# Mutating a nanobody against a bacterial DUF2239 family protein

The target, a bacterial DUF2239 family protein: MEETFTAFEGSRRVAAGSRAELTERLIAAGYRPGAPLLVFSDLTGQETDLDLTGRQMPAVPRGRGRPKLGVRAKEITLLPRHWDWLARQRGGASATIRRLIDTAMKAPDTGARRDAAFRFCNAIAGDLPGFEEAMRALYAGKGFADAVAHWPRDIRAHAVRLAEPG

The starting nanobody, numbered sequentially along its chain: QVQLQESGGGLVQAGGSLRLSCAASGSSFILSPVDWDRQAPGKQRELVATITSSGSANYADSVKGRFTISRDNAKNTVYLQMNSLKPEDTAVYYCNALIKEPGGPYENYWGQGTQVTVSS

Modelled complex:
């Protein structure tokens, strides 16, 4: 999945998208280098910088000489019972392993989501009333939306989105 | 789809009272914080009050002691009791709730607004 980002000017959410999409939207909206923007990863909550100079790097096309699936081969070692089980699966071992990994990647990772919400809140909301109580509620897994209810509306909404189980 | 609907606005003399209601359809907001905002002609929308899902309330300084926000979760409804109204309270009042639709992210939903006019 392509990583997305969300940009804030002060407490206002101004745009979101992939790094390239967001950059294009911000430049089109008139933002220039040095603009008072904070940009965060929707996956990790980490702050990042965007190149607002107006230079565009063309998207690199996927190589035409690579397999259609875009796979790479590497050796792995599994127990005999794992190989026996994989051999019985429809589509074979490689396809089965890809499906299992995709499922695991989509599974909610509560710890990672709480960490993402924490990073976002720490960077943009650390001075807001009730920050410490909100972080306690975030990591307790209950009451987070109420704990941030009095924060600026766009910050509140994004914090809750980051924290929710997928 | 989620819809929020305000009601209870109208014309009232200074010193009077009104009770506004915000009801949700298409989804429940009983687990969500709910805001009342207002917007006077030519001015920016401003936050008036917030109520948490557990009933804790906060107010703008301009309305403290005169307005009370409350909720009735059985009716999926939030109220704003406005007492001792002043001409300065004249505005369109909007409710907002942070709601997650099934399969979607949390989003802010707004009602259409209800007019409150306070005459001197």
């Amino acid at each position: 999945m392509e990583e997305t980002f969300t940009a804030f000017e002060g407490s206002r959410r101004v745009a979101a998208g992939s790094r390239a999409e967001l950059t294009e939207r911000l430049i089109a909206a008139g933002y220039r280098p040095g603009a008072p923007l904070l940009v965060f990863s929707d996956l990790t909550g980490q702050e990042t910088d965007l190149d607002l100079t107006g230079r565009q790097m063309p998207a690199v096309p996927r190589g035409r000489g690579r397999p259609k699936l875009g796979v790479r081969a590497k050796e792995i070692t599994l127990l005999p019972r794992h190989w026996d089980w994989l051999a019985r699966q429809r589509g074979g071992a490689s396809a089965t392993i890809r499906r299992l990994i995709d499922t695991a990647m989509k599974a909610p990772d509560t710890g990672a989501r709480r960490d993402a919400a924490f990073r976002f809140c720490n960077a943009i909301a650390g001075d807001l009333p009730g920050f410490e109580e909100a972080m306690r509620a975030l990591y307790a897994g209950k009451g987070f939306a109420d704990a941030v209810a009095h924060w600026p509306r766009d910050i509140r909404a994004h914090a809750v989105r980051l924290a929710e189980p997928g | 789809q989620v819809q929020l609907q305000e009601s209870g606005g109208g014309l009232v003399q200074a010193g009077g009272s009104l009770r506004l209601s915000c009801a949700a359809s298409g989804s429940s907001f009983i687990l969500s914080p709910v805001d009342w905002d207002r917007q006077a002609p030519g001015k920016q929308r401003e936050l008036v009050a917030t109520i948490t899902s557990s009933g804790s309330a906060n107010y703008a300084d301009s309305v403290k002691g005169r307005f009370t926000i409350s909720r009735d979760n059985a009716k999926n409804t939030v109220y704003l009791q406005m007492n001792s109204l002043k001409p300065e309270d004249t505005a369109v009042y909007y409710c907002n709730a942070l709601i997650k639709e099934p399969g979607g992210p949390y989003e802010n939903y707004w009602g259409q607004g209800t007019q409150v006019t306070v005459s001197s």

All structures here, and every rise or fall in binding, are computed predictions that no experiment has checked.

1. What does P33L+G104Q+E107R do to the nanobody? Its P33, in CDR1, rests against target A149 and R156; in CDR3, G104 grazes target E164 and E107 forms a salt bridge with target R161. The candidate is predicted to be highly damaging, so the starting design remains the parent. No reliable complex emerges. Arginine facing R161 could turn attraction into repulsion, though the other mutations may contribute.

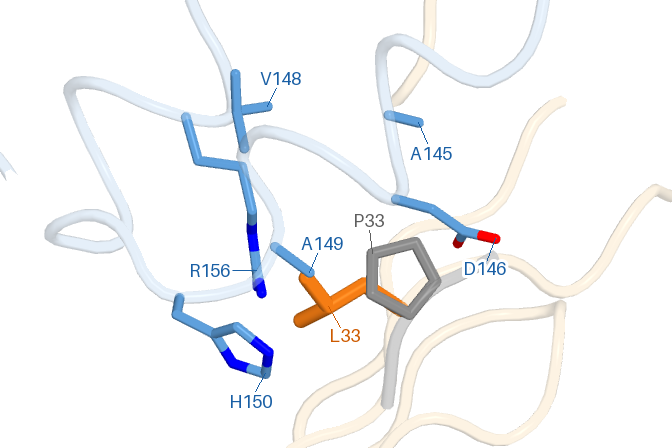
P33L, overlaid on the earlier pose near target A149 and R156, with the old side chain gray, the new one orange and target residues blue. The close-ups each come from a single predicted structure, whose polar contacts are dashed; only those that persist from model to model count as bonds in the text.

2. How about Y106I+E107R+N108E, all in CDR3? Y106 lies against target V160 and E164 and makes a backbone hydrogen bond to R161, E107 pairs with that same arginine, and N108 contacts target R153. This is a far poorer predicted binder than the parent, with no dependable placement. Losing an aromatic ring and reversing a paired charge are both plausible causes.

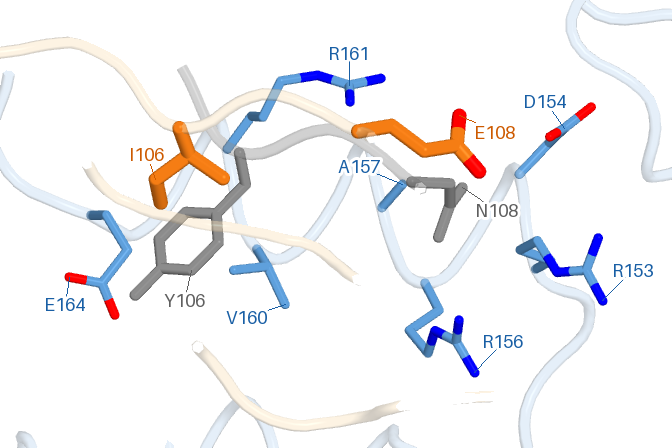
Y106I and N108E beside target R153, V160, R161 and E164.

3. Can the parent take S53H+N96D+Y106L? S53, in CDR2, hydrogen-bonds to target D146; N96, in CDR3, only brushes target R153 and R156; Y106 covers target V160 and E164. The combination is expected to hurt badly and is dropped. Its position on the target is unresolved, but histidine may fit poorly in serine's place, and leucine lacks tyrosine's broad face.

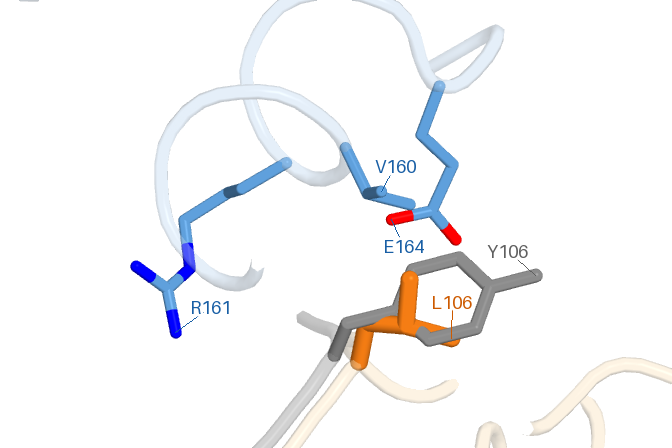
Y106L with target V160, R161 and E164.

4. What follows from S54Q alone, in CDR2, where the serine makes a backbone hydrogen bond to target D146? The mutation is predicted to be advantageous, and this candidate becomes the parent. Q54 only skims D146, so the contacts do not explain the gain.

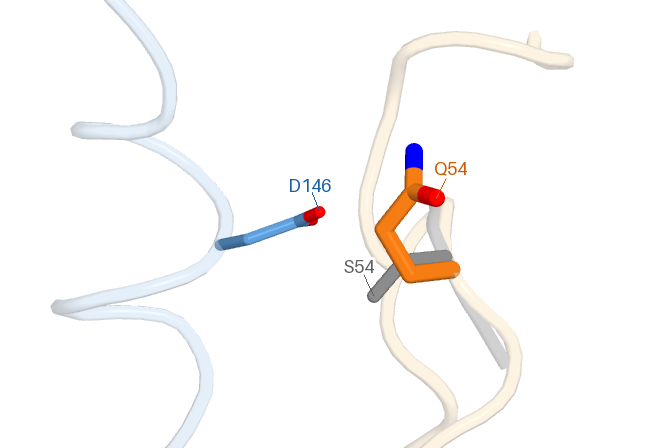
S54Q next to target D146.

5. Where does N58G+L98V+Y106E lead? N58, in CDR2, touches target H150; L98, in CDR3, sits on target A157 and V160; Y106 lies over target V160 and E164. The prediction is strongly harmful, and the parent stays. With no trustworthy complex, we can only infer that smaller side chains give up packing, and that glutamate is unwelcome near target E164.

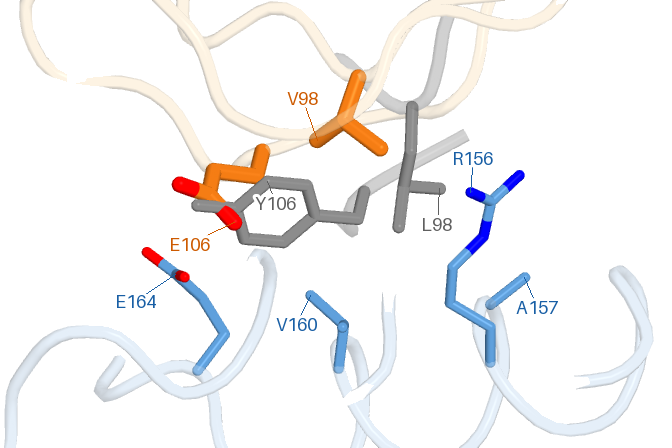
Y106E and L98V near target A157, V160 and E164.

6. Is N96K+L98Y+P105L a useful change to CDR3? N96 is at the fringe of target R153 and R156, L98 contacts target A157 and V160, and P105 leans on target R161. A much poorer predicted binder results, and it is set aside. The model cannot place it with confidence. Lysine may be repelled by the arginines, tyrosine may crowd leucine's spot, and removing proline may loosen the loop.

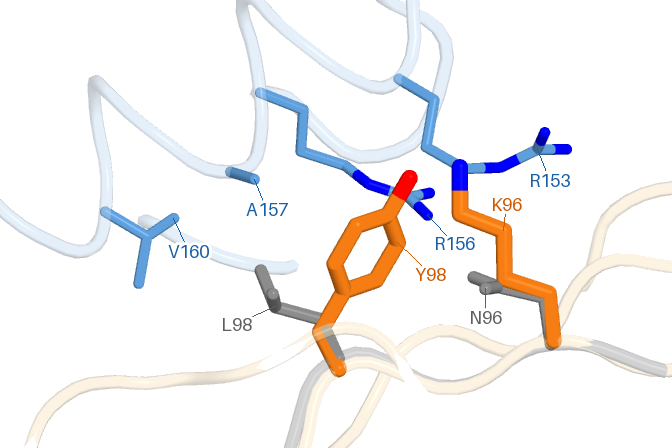
L98Y and N96K, overlaid on the earlier pose, with target R153, R156, A157 and V160.

7. What happens with E101P+G104L+Y106W, also in CDR3? Neither E101 nor G104 has a lasting contact in the parent, while Y106 meets target V160, R161 and E164. The set is expected to help, and all three mutations carry forward. W106 packs against target A145, V160 and R161, keeps the backbone bond to R161 and hydrogen-bonds to E164. Elsewhere, binder N96 and L98 engage target R156, and binder N108 bonds to the backbone of target R153. The larger ring is a plausible contributor, though P101 and L104, still away from the target, could be shaping the loop.

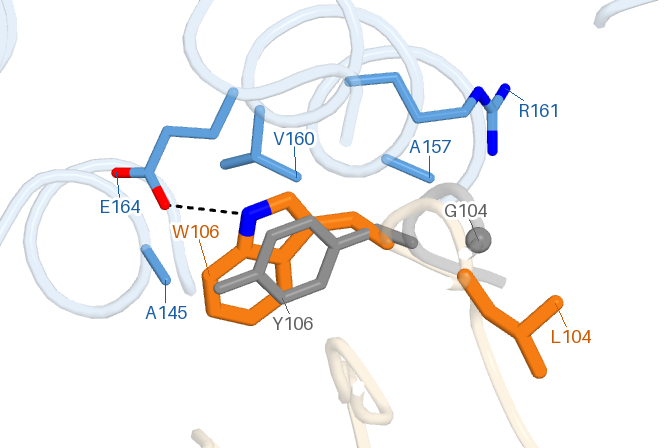
Y106W and G104L with target A145, V160, R161 and E164.

8. What should we expect of S28D+S32G+E107D? The two CDR1 serines make no steady contact, and E107 holds the salt bridge to target R161. This candidate is a better predicted binder and takes over as parent. D107 keeps the bridge, while D28 and G32 remain out of contact. Binder Q54 gains a backbone bond to target D146, and binder N96 now packs against and bonds to target R153. In exchange, binder W106 loses its packing with target A145 and R161, as does binder T50 with target A149. The shorter acid may reseat the loop, but its effect cannot be separated from the CDR1 changes.

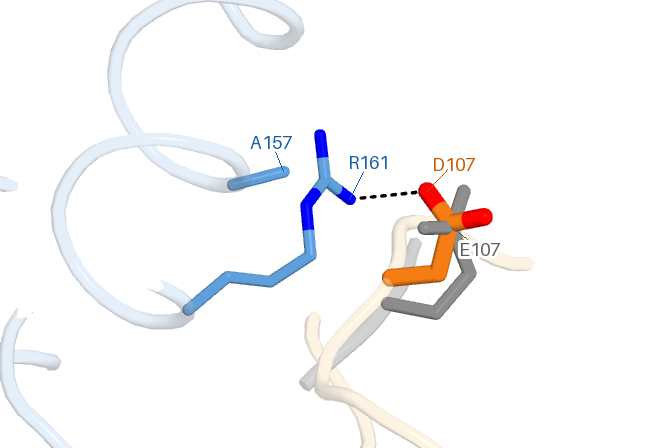
E107D beside target A157 and R161.

9. How does L98E+K100S+N108L fare in CDR3? L98 now spans target R156, A157 and V160, K100 touches target G166, and N108 hydrogen-bonds to target R156 and the backbone of R153. It is predicted to be severely damaging, leaving the parent in place. No clear binding arrangement appears. The likely trouble is a charge on a nonpolar patch, together with a leucine side chain that cannot hydrogen-bond.

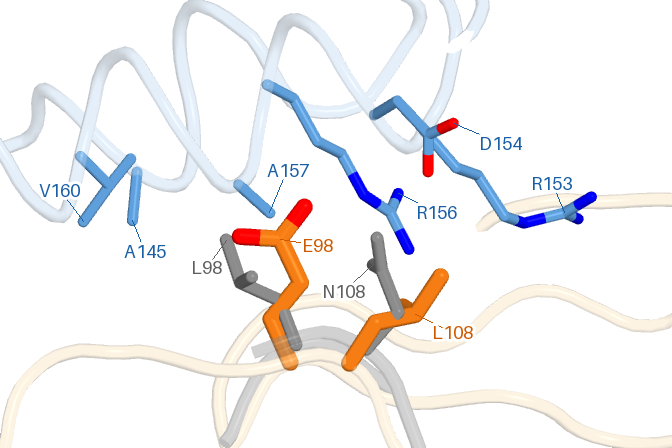
L98E and N108L, overlaid on the earlier pose, near target R153, R156, A157 and V160.

10. And P33S+D35S+W106P? In CDR1, P33 rests on target A145 and A149, and D35 forms salt bridges with target R153 and R156; W106 covers target V160 and E164. These mutations are expected to hurt greatly and are not kept. The nanobody adopts a different pose, with S33 bonding to target E132, P106 against target F118 and Y139, and S35 without a steady partner. Removing both the acid and the ring probably leaves too little to hold the original site.

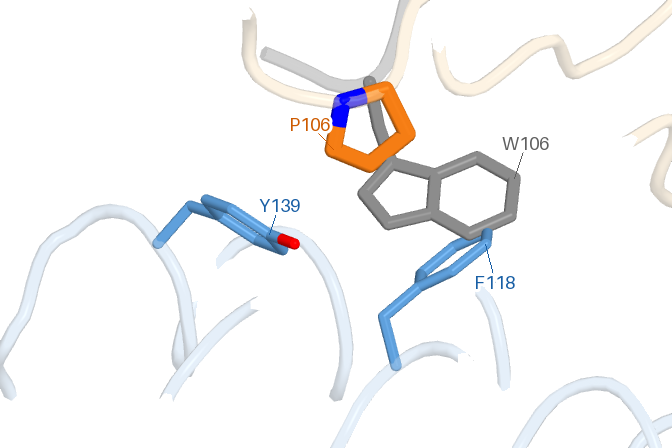
W106P with target F118 and Y139, the old binder overlaid on the new pose.

11. What comes of T50D+S53Q+N108I? In CDR2, T50 hardly reaches target A149 and S53 bonds to target D146; N108 bonds to target R153 and R156. The candidate is a much poorer predicted binder, so the parent stands. Its docking is uncertain, but isoleucine has no polar group to replace asparagine's, and glutamine may be too long at position 53.

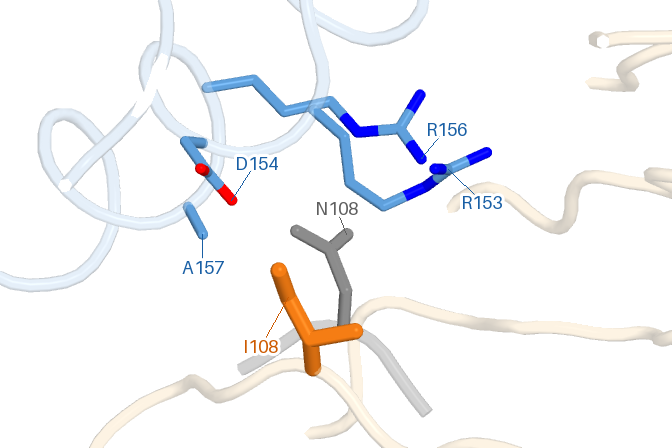
N108I near target R153 and R156.

12. Would N96S+D107K+N108H suit CDR3? Both asparagines hydrogen-bond to target R153 and R156, and D107 pairs with target R161. The set is predicted to be very harmful and is discarded. No convincing complex forms in the model. The mutations may disturb the bonds to all three arginines at once, with lysine placing a like charge beside R161.

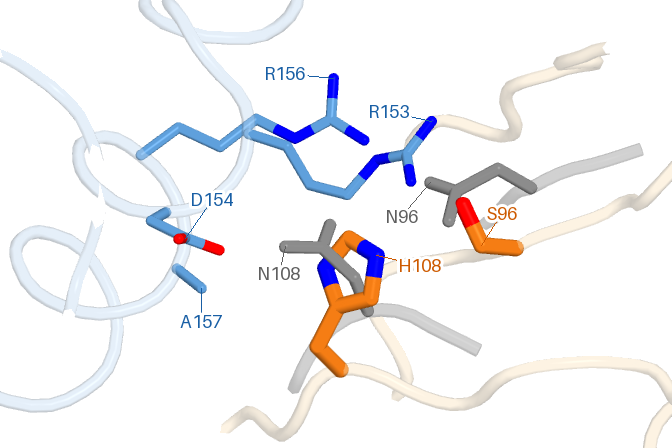
N108H and N96S beside target R153 and R156.

13. What about T52A+D107I+N108Q? T52, in CDR2, presses on target D146, D107 bridges to target R161, and N108 bonds to target R153 and R156. This is predicted to be damaging, and the parent is retained. A52 still touches D146, but I107 has no stable partner, and Q108 packs against target R153 and A157 without the hydrogen bonds. Binder Q54 and N96 also lose bonds, to target D146 and R153 respectively. Binder S56 gains bonds to target H150 and binder P33 reaches target R156, apparently too little to offset the polar losses.

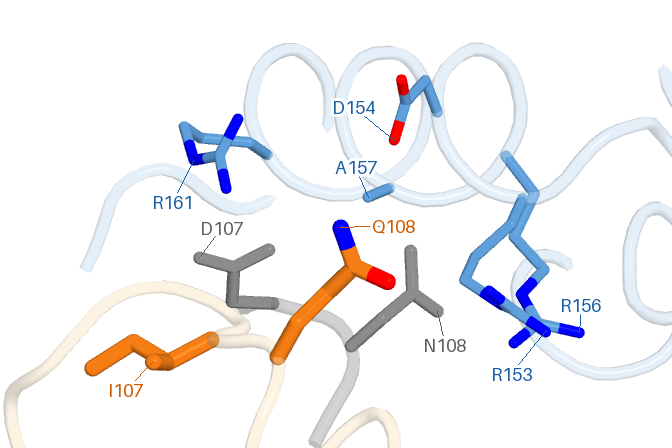
N108Q and D107I with target R153, R156, A157 and R161.

14. How does the parent respond to D35E+L98P+N108D? D35 and N108 both engage target R153 and R156, while L98 lies across target R156, A157 and V160. Predicted binding is far poorer, and none of the mutations is kept. The pose is too uncertain to read. Proline may distort the base of CDR3, and the longer glutamate may misalign the salt bridges.

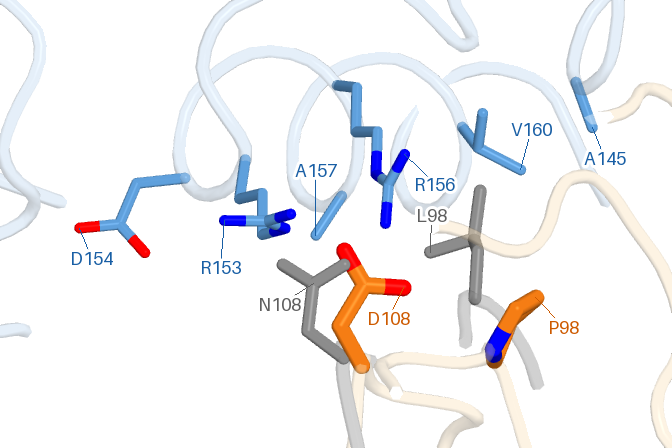
N108D and L98P, overlaid on the earlier pose, near target R153, R156, A157 and V160.

15. What is the effect of T52K+N96E+W106Q? T52 contacts target D146, N96 bonds to target R153 and R156, and W106 rests on target V160 and E164. We expect it to hurt substantially, so the parent is unchanged. The prediction settles on no reliable pose. Although the new charges look complementary to the target, the longer side chains may not fit, and glutamine gives up the aromatic surface.

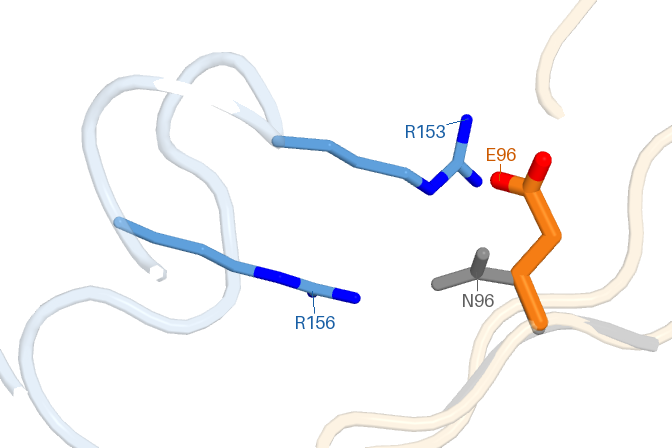
N96E, overlaid on the earlier pose, with target R153 and R156.

16. What does N108D do alone, replacing an amide that bonds to target R156 and the backbone of R153? It is predicted to be harmful and is not adopted. D108 still touches R153 and forms a salt bridge with R156, but the bond to the R153 backbone disappears. Binder W106 loses its backbone bond to target R161 while picking up target A145, and binder P105 reaches target P165. Asparagine can donate a hydrogen bond and aspartate cannot, which may matter more here than the added charge.

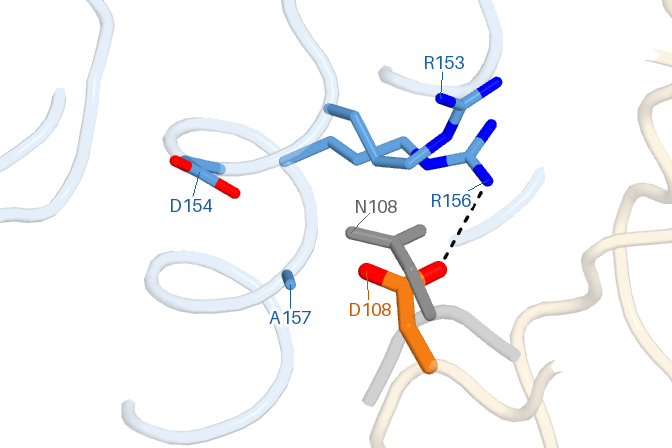
N108D among target R153, D154, R156 and A157.

The best design is candidate 8, carrying S28D+S32G+S54Q+E101P+G104L+Y106W+E107D. It is a far better predicted binder than the start, with a confidently modelled interface.

Its sequence: QVQLQESGGGLVQAGGSLRLSCAASGSDFILGPVDWDRQAPGKQRELVATITSQGSANYADSVKGRFTISRDNAKNTVYLQMNSLKPEDTAVYYCNALIKPPGLPWDNYWGQGTQVTVSS

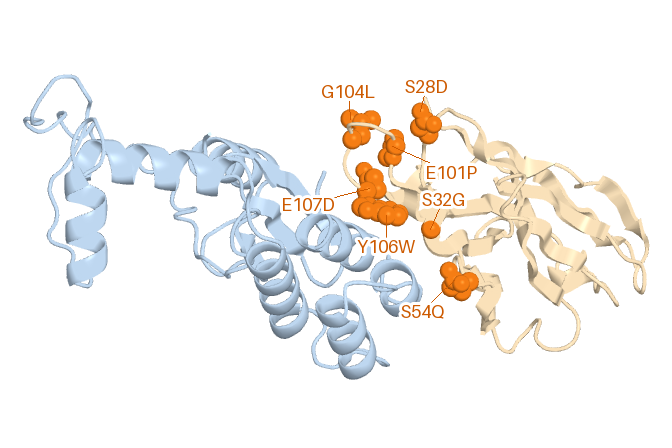
The whole final complex, with the target pale blue, the binder pale orange and side chains that differ from the start as orange spheres.

So what does this target want? The predictions favor acids at binder positions 35 and 37 facing target R153, with D35 also reaching R156, and an acid at 107 facing target R161. They favor neutral asparagines at 96 and 108 to hydrogen-bond with target R153 and R156. For packing, they favor leucine at 98 over target A157 and V160, and a large aromatic at 106 over V160 and E164, supported by binder P33, P105 and W110. In CDR2, small S53 bonds to target D146, with Q54 alongside.

The predictions argue against a positive charge at 107, a nonaromatic residue at 106, replacing L98, and assuming that every site near an arginine wants an acid. Only S54Q and N108D are tested alone, so the other preferences are inferences from contacts and combined mutations.